Designing a minibinder for a Pseudomonas Tdi1 domain

We start with a 93-residue minibinder that rests its second helix, its fourth strand and several loops against a largely beta-stranded face of its target, the T6SS immunity protein Tdi1 C-terminal domain-containing protein from Pseudomonas. Every structure and outcome here is a computed prediction, untested by experiment.

Target: MLVFDFSTPGSIGPLCFGMPRGQVRALLGETVHTFKKTSFSVNTTDAFHQADLHAYYDVNDGLKGVEFFEGSKFLWQGNALIGKTYADLKKYLLLKQAVFSPDDCGVDAHELGLGFYIPDFSDEGDSAIVKCIYLDLSVVDSTGGGSL

Starting binder: GRRRVAVLEVVSADKEYTFEASAEELEEAAQALLDEGYIDEDDVSVELEPDEDGEPEPSGVYIEAPRRQAHKAKKRLEKLLGQPPVERPSPRF

Structure prediction before any mutation:
């Protein structure tokens, strides 16, 4: 099972922004399930059930983002955050000196391209669980020595 | 003729959110989502069907989004359209 350790905006493990769909599929090496909205759409999402992630592509069929689910091996500098509480996530964000913006269903760290889905946040507050993470790979490091 | 009902769907890994309204209302709502940054234009598809005069008319607007973005878009659409969606489990899982 592949591990996806995030450290620098624009990439995650072997994957990077703009990677052609065929290369993503070859790297992951498992049966892909493709979702289409219409018979005319070529901008579809790939579901990788073993890796437990979805790959999102732009109109040029280049990788633009990855959504990681509960069974994935997503790590942020070695730390698994899916399944953590918002309280634990907030501590980690502060430790990394990340700028983040919570709302009623999650938290965005826009400068990193990270979004944390916490659907129960309005009802459960700090105890609510991170259900999945989306990484927008089009977000790149704003400086050569950025804080994260 | 009569004003036709069109469909707008927001599809995520776990949920499908369906709204029904006029084509004009749904296009305006989708444009508001785009303008406000809730969705990516790369992930929007418009289905057209000929109207009574043979001219193309939107019959469906389809949006694919990660779970978080779909949730936020759905809540915004509820306010824009003044109605809740029909929610269903997504077949992608």
């Amino acid at each position: 099972m592949l591990v996806f350790d995030f450290s620098t905006p624009g990439s995650i493990g072997p994957l990077c922004f703009g990677m052609p769909r065929g290369q993503v599929r070859a790297l992951l090496g498992e049966t892909v399930h493709t979702f289409k909205k219409t018979s005319f759409s070529v901008n579809t999402t790939d579901a990788f059930h073993q890796a437990d992630l979805h790959a999102y592509y732009d109109v040029n069929d280049g990788l633009k983002g990855v959504e990681f689910f509960e069974g994935s091996k997503f790590l942020w500098q070695g730390n698994a955050l899916i399944g953590k509480t918002y309280a634990d996530l907030k501590k980690y964000l502060l430790l990394k000196q990340a700028v983040f913006s919570p709302d009623d269903c999650g938290v965005d760290a826009h400068e990193l391209g990270l979004g944390f889905y916490i659907p129960d946040f309005s009802d459960e507050g700090d105890s609510a669980i991170v259900k999945c993470i989306y990484l927008d790979l089009s977000v790149v490091d704003s400086t050569g020595g950025g804080s994260l | 003729g009569r004003r036709r009902v069109a469909v707008l769907e927001v599809v995520s890994a776990d949920k499908e959110y369906t709204f029904e309204a006029s084509a004009e209302e749904l296009e305006e709502a989708a444009q508001a989502l785009l303008d406000e940054g809730y969705i990516d234009e790369d992930d929007v598809s418009v289905e057209l069907e000929p109207d009574e005069d043979g001219e193309p008319e939107p019959s469906g607007v389809y949006i694919e989004a990660p779970r978080r973005q779909a949730h936020k878009a759905k809540k915004r659409l509820e306010k824009l359209l003044g109605q809740p969606p029909v929610e269903r489990p997504s077949p992608r899982f």

On the helix, the binder's Arg68, Lys72 and Lys75 meet the target's acidic Asp103, Asp104 and Asp108, while its Arg67 and His71 lie against the target's Tyr117. Elsewhere the charges are reversed, with the binder's Asp40, Asp42 and Asp43 gathered around the target's Lys64. Each variant carries one or more swaps in the binder and is compared with the reference, the best design so far.

1. Per the model, D42F+P66V+K75Y probably impairs recognition of the target severely. In the reference, the binder's Asp42 and Lys75 form salt bridges with the target's Lys64 and Asp104, and its Pro66 nestles against the target's Tyr56, Glu67 and Tyr134. The variant finds no reliable placement, so there are no new contacts to read. Losing charge pairs may matter, but we cannot single out a swap.

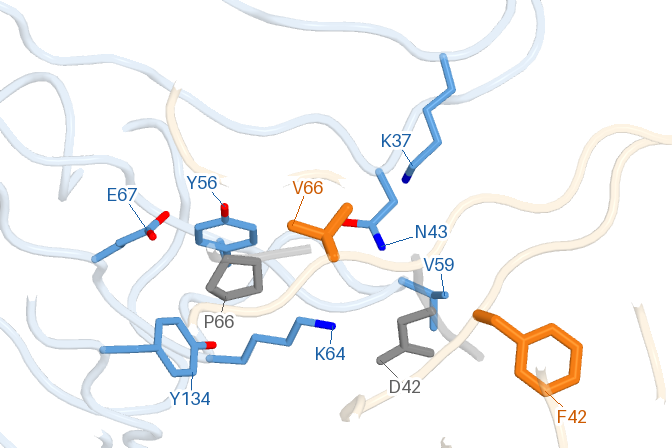
D42F and P66V laid onto the earlier design's pose near the target's Tyr56, Lys64, Glu67 and Tyr134, with old side chains gray, new ones orange and target residues blue. Dashes in these pictures mark polar contacts in a single prediction; some don't hold up in repeat predictions, and the text doesn't count them.

2. Versus the reference, D40R is predicted to bind equally well. The binder's Asp40 gives up its salt bridge with the target's Lys64, and the arginine finds the target's Asp136 instead. With partners of either charge within reach, one pairing seems to replace the other.

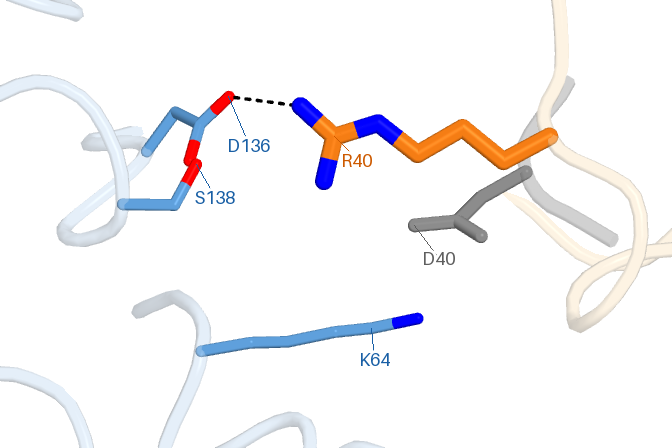
D40R with the target's Lys64, Asp136 and Ser138.

3. Against the reference, the P66D variant ties on predicted affinity. The aspartate keeps the proline's contact with the target's Glu67 and Tyr134, but loses Tyr56 and puts a negative charge beside that glutamate. We might expect a penalty. New contacts elsewhere, including the binder's Ser45 with the target's Phe40, may offset it.

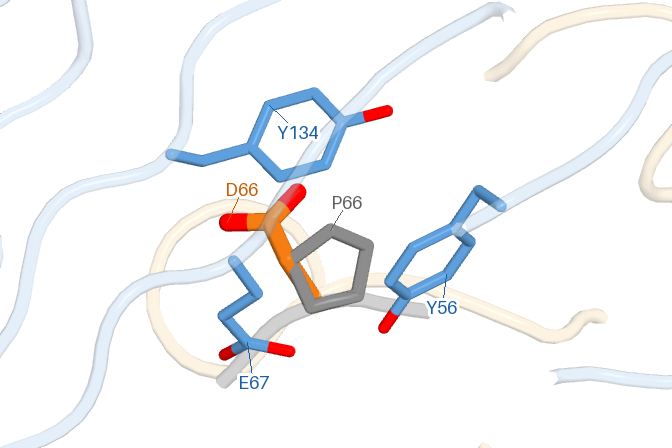
P66D with the target's Tyr56, Glu67 and Tyr134.

4. If A65F is applied to the binder, binding is expected to drop sharply. The binder's Ala65, on the fourth strand, makes a backbone hydrogen bond to the target's Tyr56. Phenylalanine loses it and only grazes the target's Lys37 and Tyr56, while the binder's Asp40 and Asp42 let go of the target's Lys64. The ring may be too bulky to let the surfaces seat properly.

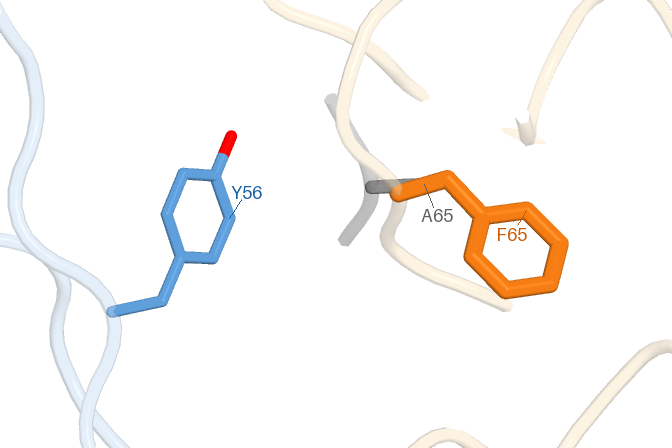
A65F with the target's Tyr56.

5. With A65G in place, modelled binding is about the same as for the reference. Glycine also loses the hydrogen bond to the target's Tyr56, but the binder shifts and picks up contacts with the target's Thr38 and Phe40. That bond alone therefore seems dispensable, and size is the likelier problem with phenylalanine.

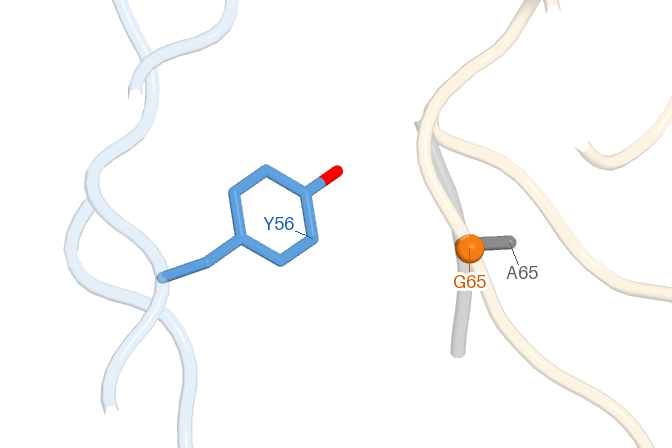
A65G with the target's Tyr56.

6. Per the model, A13H+P66Y+R92L probably leaves recognition intact. In the binder, His13 keeps the alanine's contact with the target's Phe69 and adds His54, Tyr66 touches the same residues as the proline, and Leu92 trades the target's Phe35 for Lys37. These loop positions appear accommodating, though the effects could be cancelling.

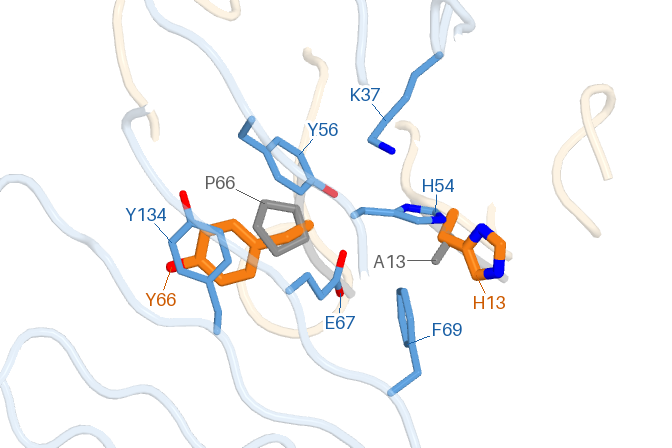
P66Y and A13H with the target's His54, Tyr56, Glu67, Phe69 and Tyr134.

7. Versus the reference, K72D is predicted to bind far worse. The binder's Lys72 reaches from the helix to form salt bridges with the target's Asp103 and Asp108. Aspartate breaks these and sits close to the target's Asp103 and Asp104. Because the swap comes alone, we have good grounds to infer that this acidic patch repels a negative side chain.

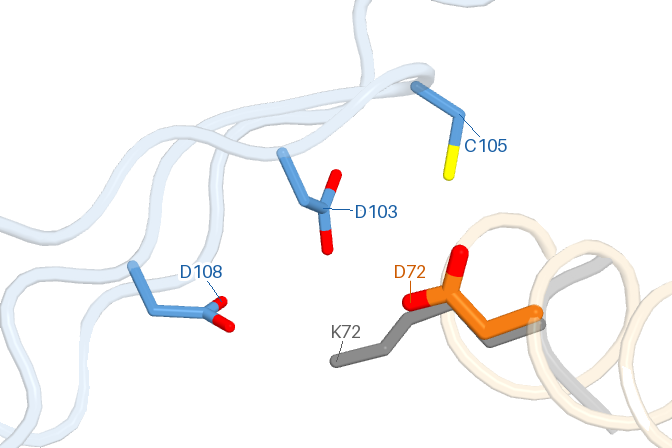
K72D with the target's Asp103, Cys105 and Asp108.

8. Against the reference, the D40W+Q69G+H71I variant ties on predicted affinity, in a shifted pose. The binder's Trp40 leans on the target's Lys64 in place of a salt bridge, and its Gly69 drops a faint contact with the target's Tyr134. Its Ile71 still covers the target's Cys105 and Tyr117, without the histidine's hydrogen bond to that tyrosine. Nonpolar contact may be enough there.

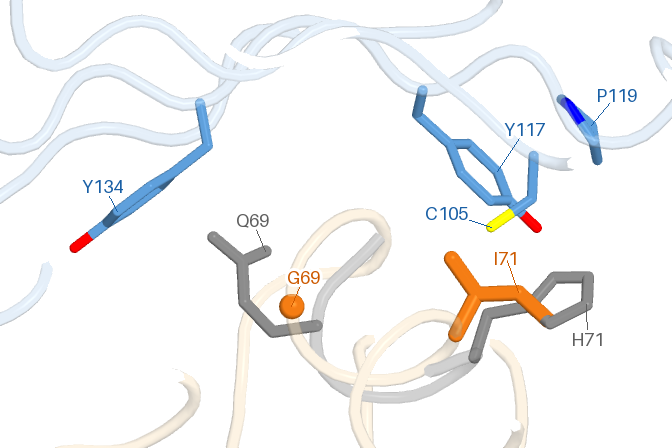
H71I and Q69G with the target's Cys105, Tyr117, Pro119 and Tyr134.

9. If S45W is applied, binding is expected to stay flat. The binder's Ser45, on the third strand, just brushes the target's Thr38 and Ser41. Tryptophan spreads across the target's Phe40, Ser41 and Val42, but the binder's Asp42 loses its salt bridge with the target's Lys64. There is room for bulk here, with no apparent net reward.

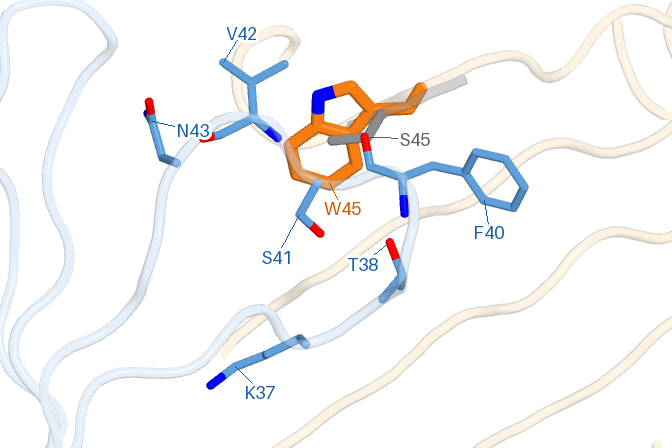
S45W with the target's Thr38, Phe40, Ser41 and Val42.

10. With S45D in place, modelled binding is stronger than for the reference. Where serine hardly engages, aspartate forms a salt bridge with the target's Lys37 and a hydrogen bond to its Ser41. A short, negative side chain seems to suit these polar neighbours better than a large ring does. We carry S45D forward in the new reference.

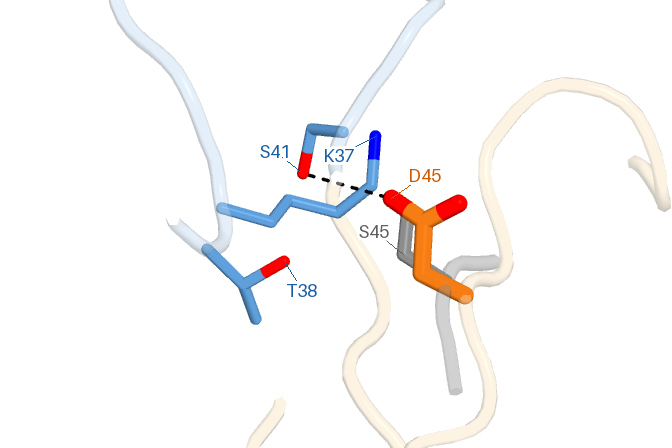
S45D with the target's Lys37, Thr38 and Ser41.

11. Per the model, D42S+E64D+P91G probably enhances recognition. The binder's Ser42 replaces the salt bridge to the target's Lys64 with a hydrogen bond, and its backbone switches from the target's Asn43 to Lys37. The binder's shorter Asp64 still touches that Lys37, but loses the glutamate's salt bridge to it and hydrogen bond to the target's Thr45. The binder's Gly91 gives up a slight contact with the target's Phe35. Even the binder's Asp45 loses its salt bridge, while its Ala65 and Arg92 gain backbone hydrogen bonds to the target's Tyr56 and His54. A closer backbone fit may outweigh the lost charge pairs, though no swap can take individual credit. All three join S45D in the reference.

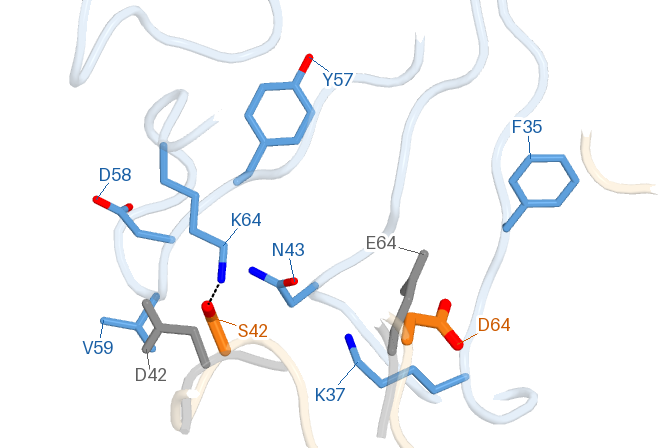
D42S and E64D with the target's Lys37, Asn43, Asp58, Val59 and Lys64.

12. Versus this reference, A13G+H71R+R92S is predicted to bind far worse. The binder's Gly13 loses the target's Phe69, and its Ser92 loses the target's Phe35 and His54. Its Arg71 stays against the target's Cys105 and Tyr117, but trades the hydrogen bond to that tyrosine for one to the backbone of the target's Pro119. Stripping contacts from the aromatic rings is a plausible cause, although the arginine could contribute.

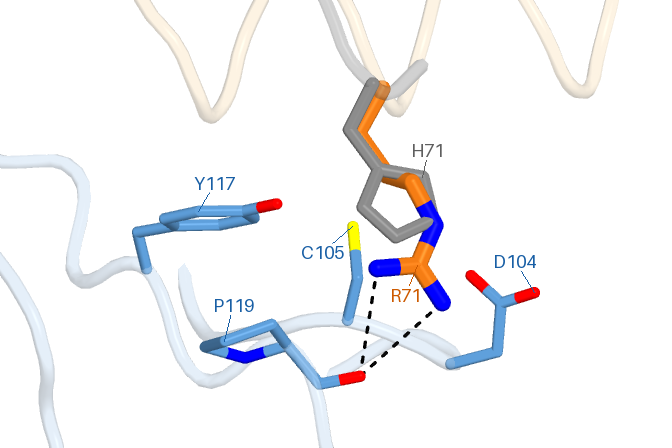
H71R with the target's Asp104, Cys105, Tyr117 and Pro119.

13. Against the reference, the S42L+V44S+R67M variant loses on predicted affinity. The binder's Leu42 abandons the serine's contacts with the target's Lys37, Asp58, Val59 and Lys64, and its Ser44 loses a light touch on that Lys37. The binder's Met67 keeps the arginine's contacts and adds the target's Phe69 and Lys131. Since the binder's Asp43 and Asp45 also lose polar partners, we suspect the region around position 42, but cannot isolate it.

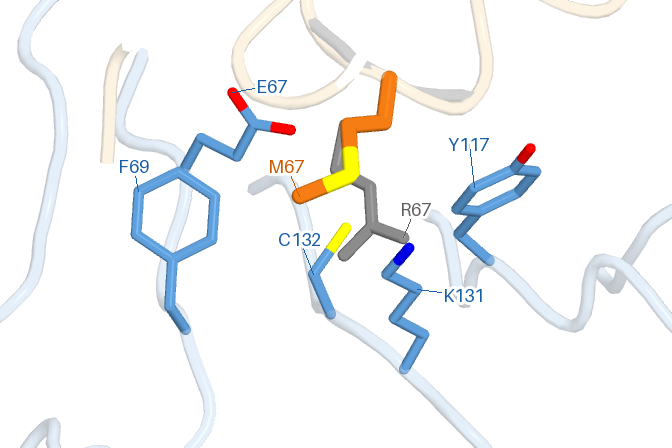
R67M with the target's Glu67, Phe69, Tyr117, Lys131 and Cys132.

14. If K75H is applied, binding is expected to hold level. The binder's Lys75 forms a salt bridge with the target's Asp104, and histidine offers the same residue a hydrogen bond. A polar partner seems sufficient at this point on the helix.

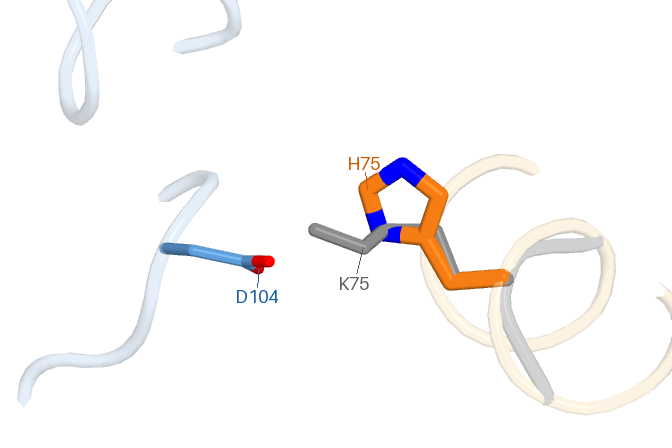
K75H with the target's Asp104.

15. With E41R+Y62E+R67H in place, modelled binding is weaker than for the reference. The binder's Arg41 touches the target's Val59 more than glutamate does, and its His67 adds a hydrogen bond to the target's Glu67. However, its Glu62 only skims the target's Lys37 and Thr38, where the tyrosine lies snugly, and its Arg68 loses contact with the target's Cys105 and Val107. Either loss could explain the decline.

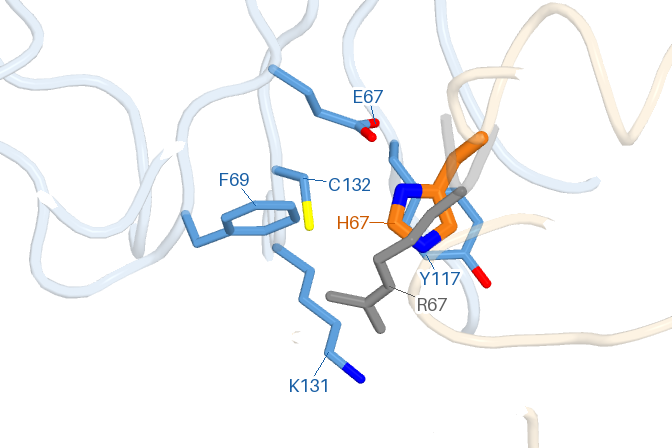
R67H with the target's Glu67, Phe69, Tyr117, Lys131 and Cys132.

16. Per the model, R2P+R3N+E28A probably leaves recognition unchanged. Binder positions 2 and 3 lie in the opening loop, and 28 is on the first helix. None makes lasting contact with the target before or after, which fits the tie.

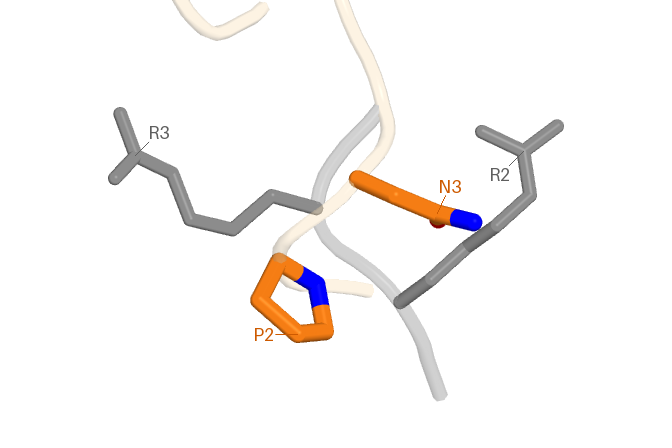
R2P and R3N, with the old binder laid onto the new pose and no target residue close enough to draw.

The best design overall is variant 11, carrying D42S+S45D+E64D+P91G. It is predicted to bind better than the starting design, with a confidently modelled interface.

Final binder: GRRRVAVLEVVSADKEYTFEASAEELEEAAQALLDEGYIDESDVDVELEPDEDGEPEPSGVYIDAPRRQAHKAKKRLEKLLGQPPVERPSGRF

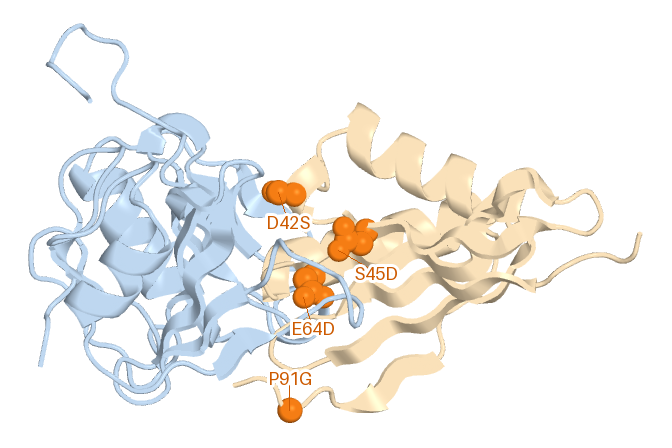
The whole final complex, with the target pale blue, the binder pale orange and side chains that differ from the start as orange spheres.

So what does this target want? The predictions favor a positively charged helix facing its Asp103, Asp104 and Asp108. That means lysine at binder position 72, and lysine or histidine at 75. The binder's Arg68 is richly connected here, though never swapped. Binder positions 67 and 71 supply side chains that lie against the target's Tyr117, with arginine and histidine in the best design.

Near the target's Lys37, Ser41 and Lys64, the predictions favor short polar side chains: aspartate at binder position 45, the only gain traced to a single swap, and serine at 42 with aspartate at 64, supported only as a set with Gly91. Binder position 65 should stay small, while 40 and 66 tolerate varied chemistry.

The clearest things to avoid in the binder are a negative charge at 72 and a bulky ring at 65. Less certainly, because those swaps come in groups, the predictions also disfavor large nonpolar residues at 42, replacing Tyr62, and trimming 13 and 92 until they no longer reach the target's aromatic rings.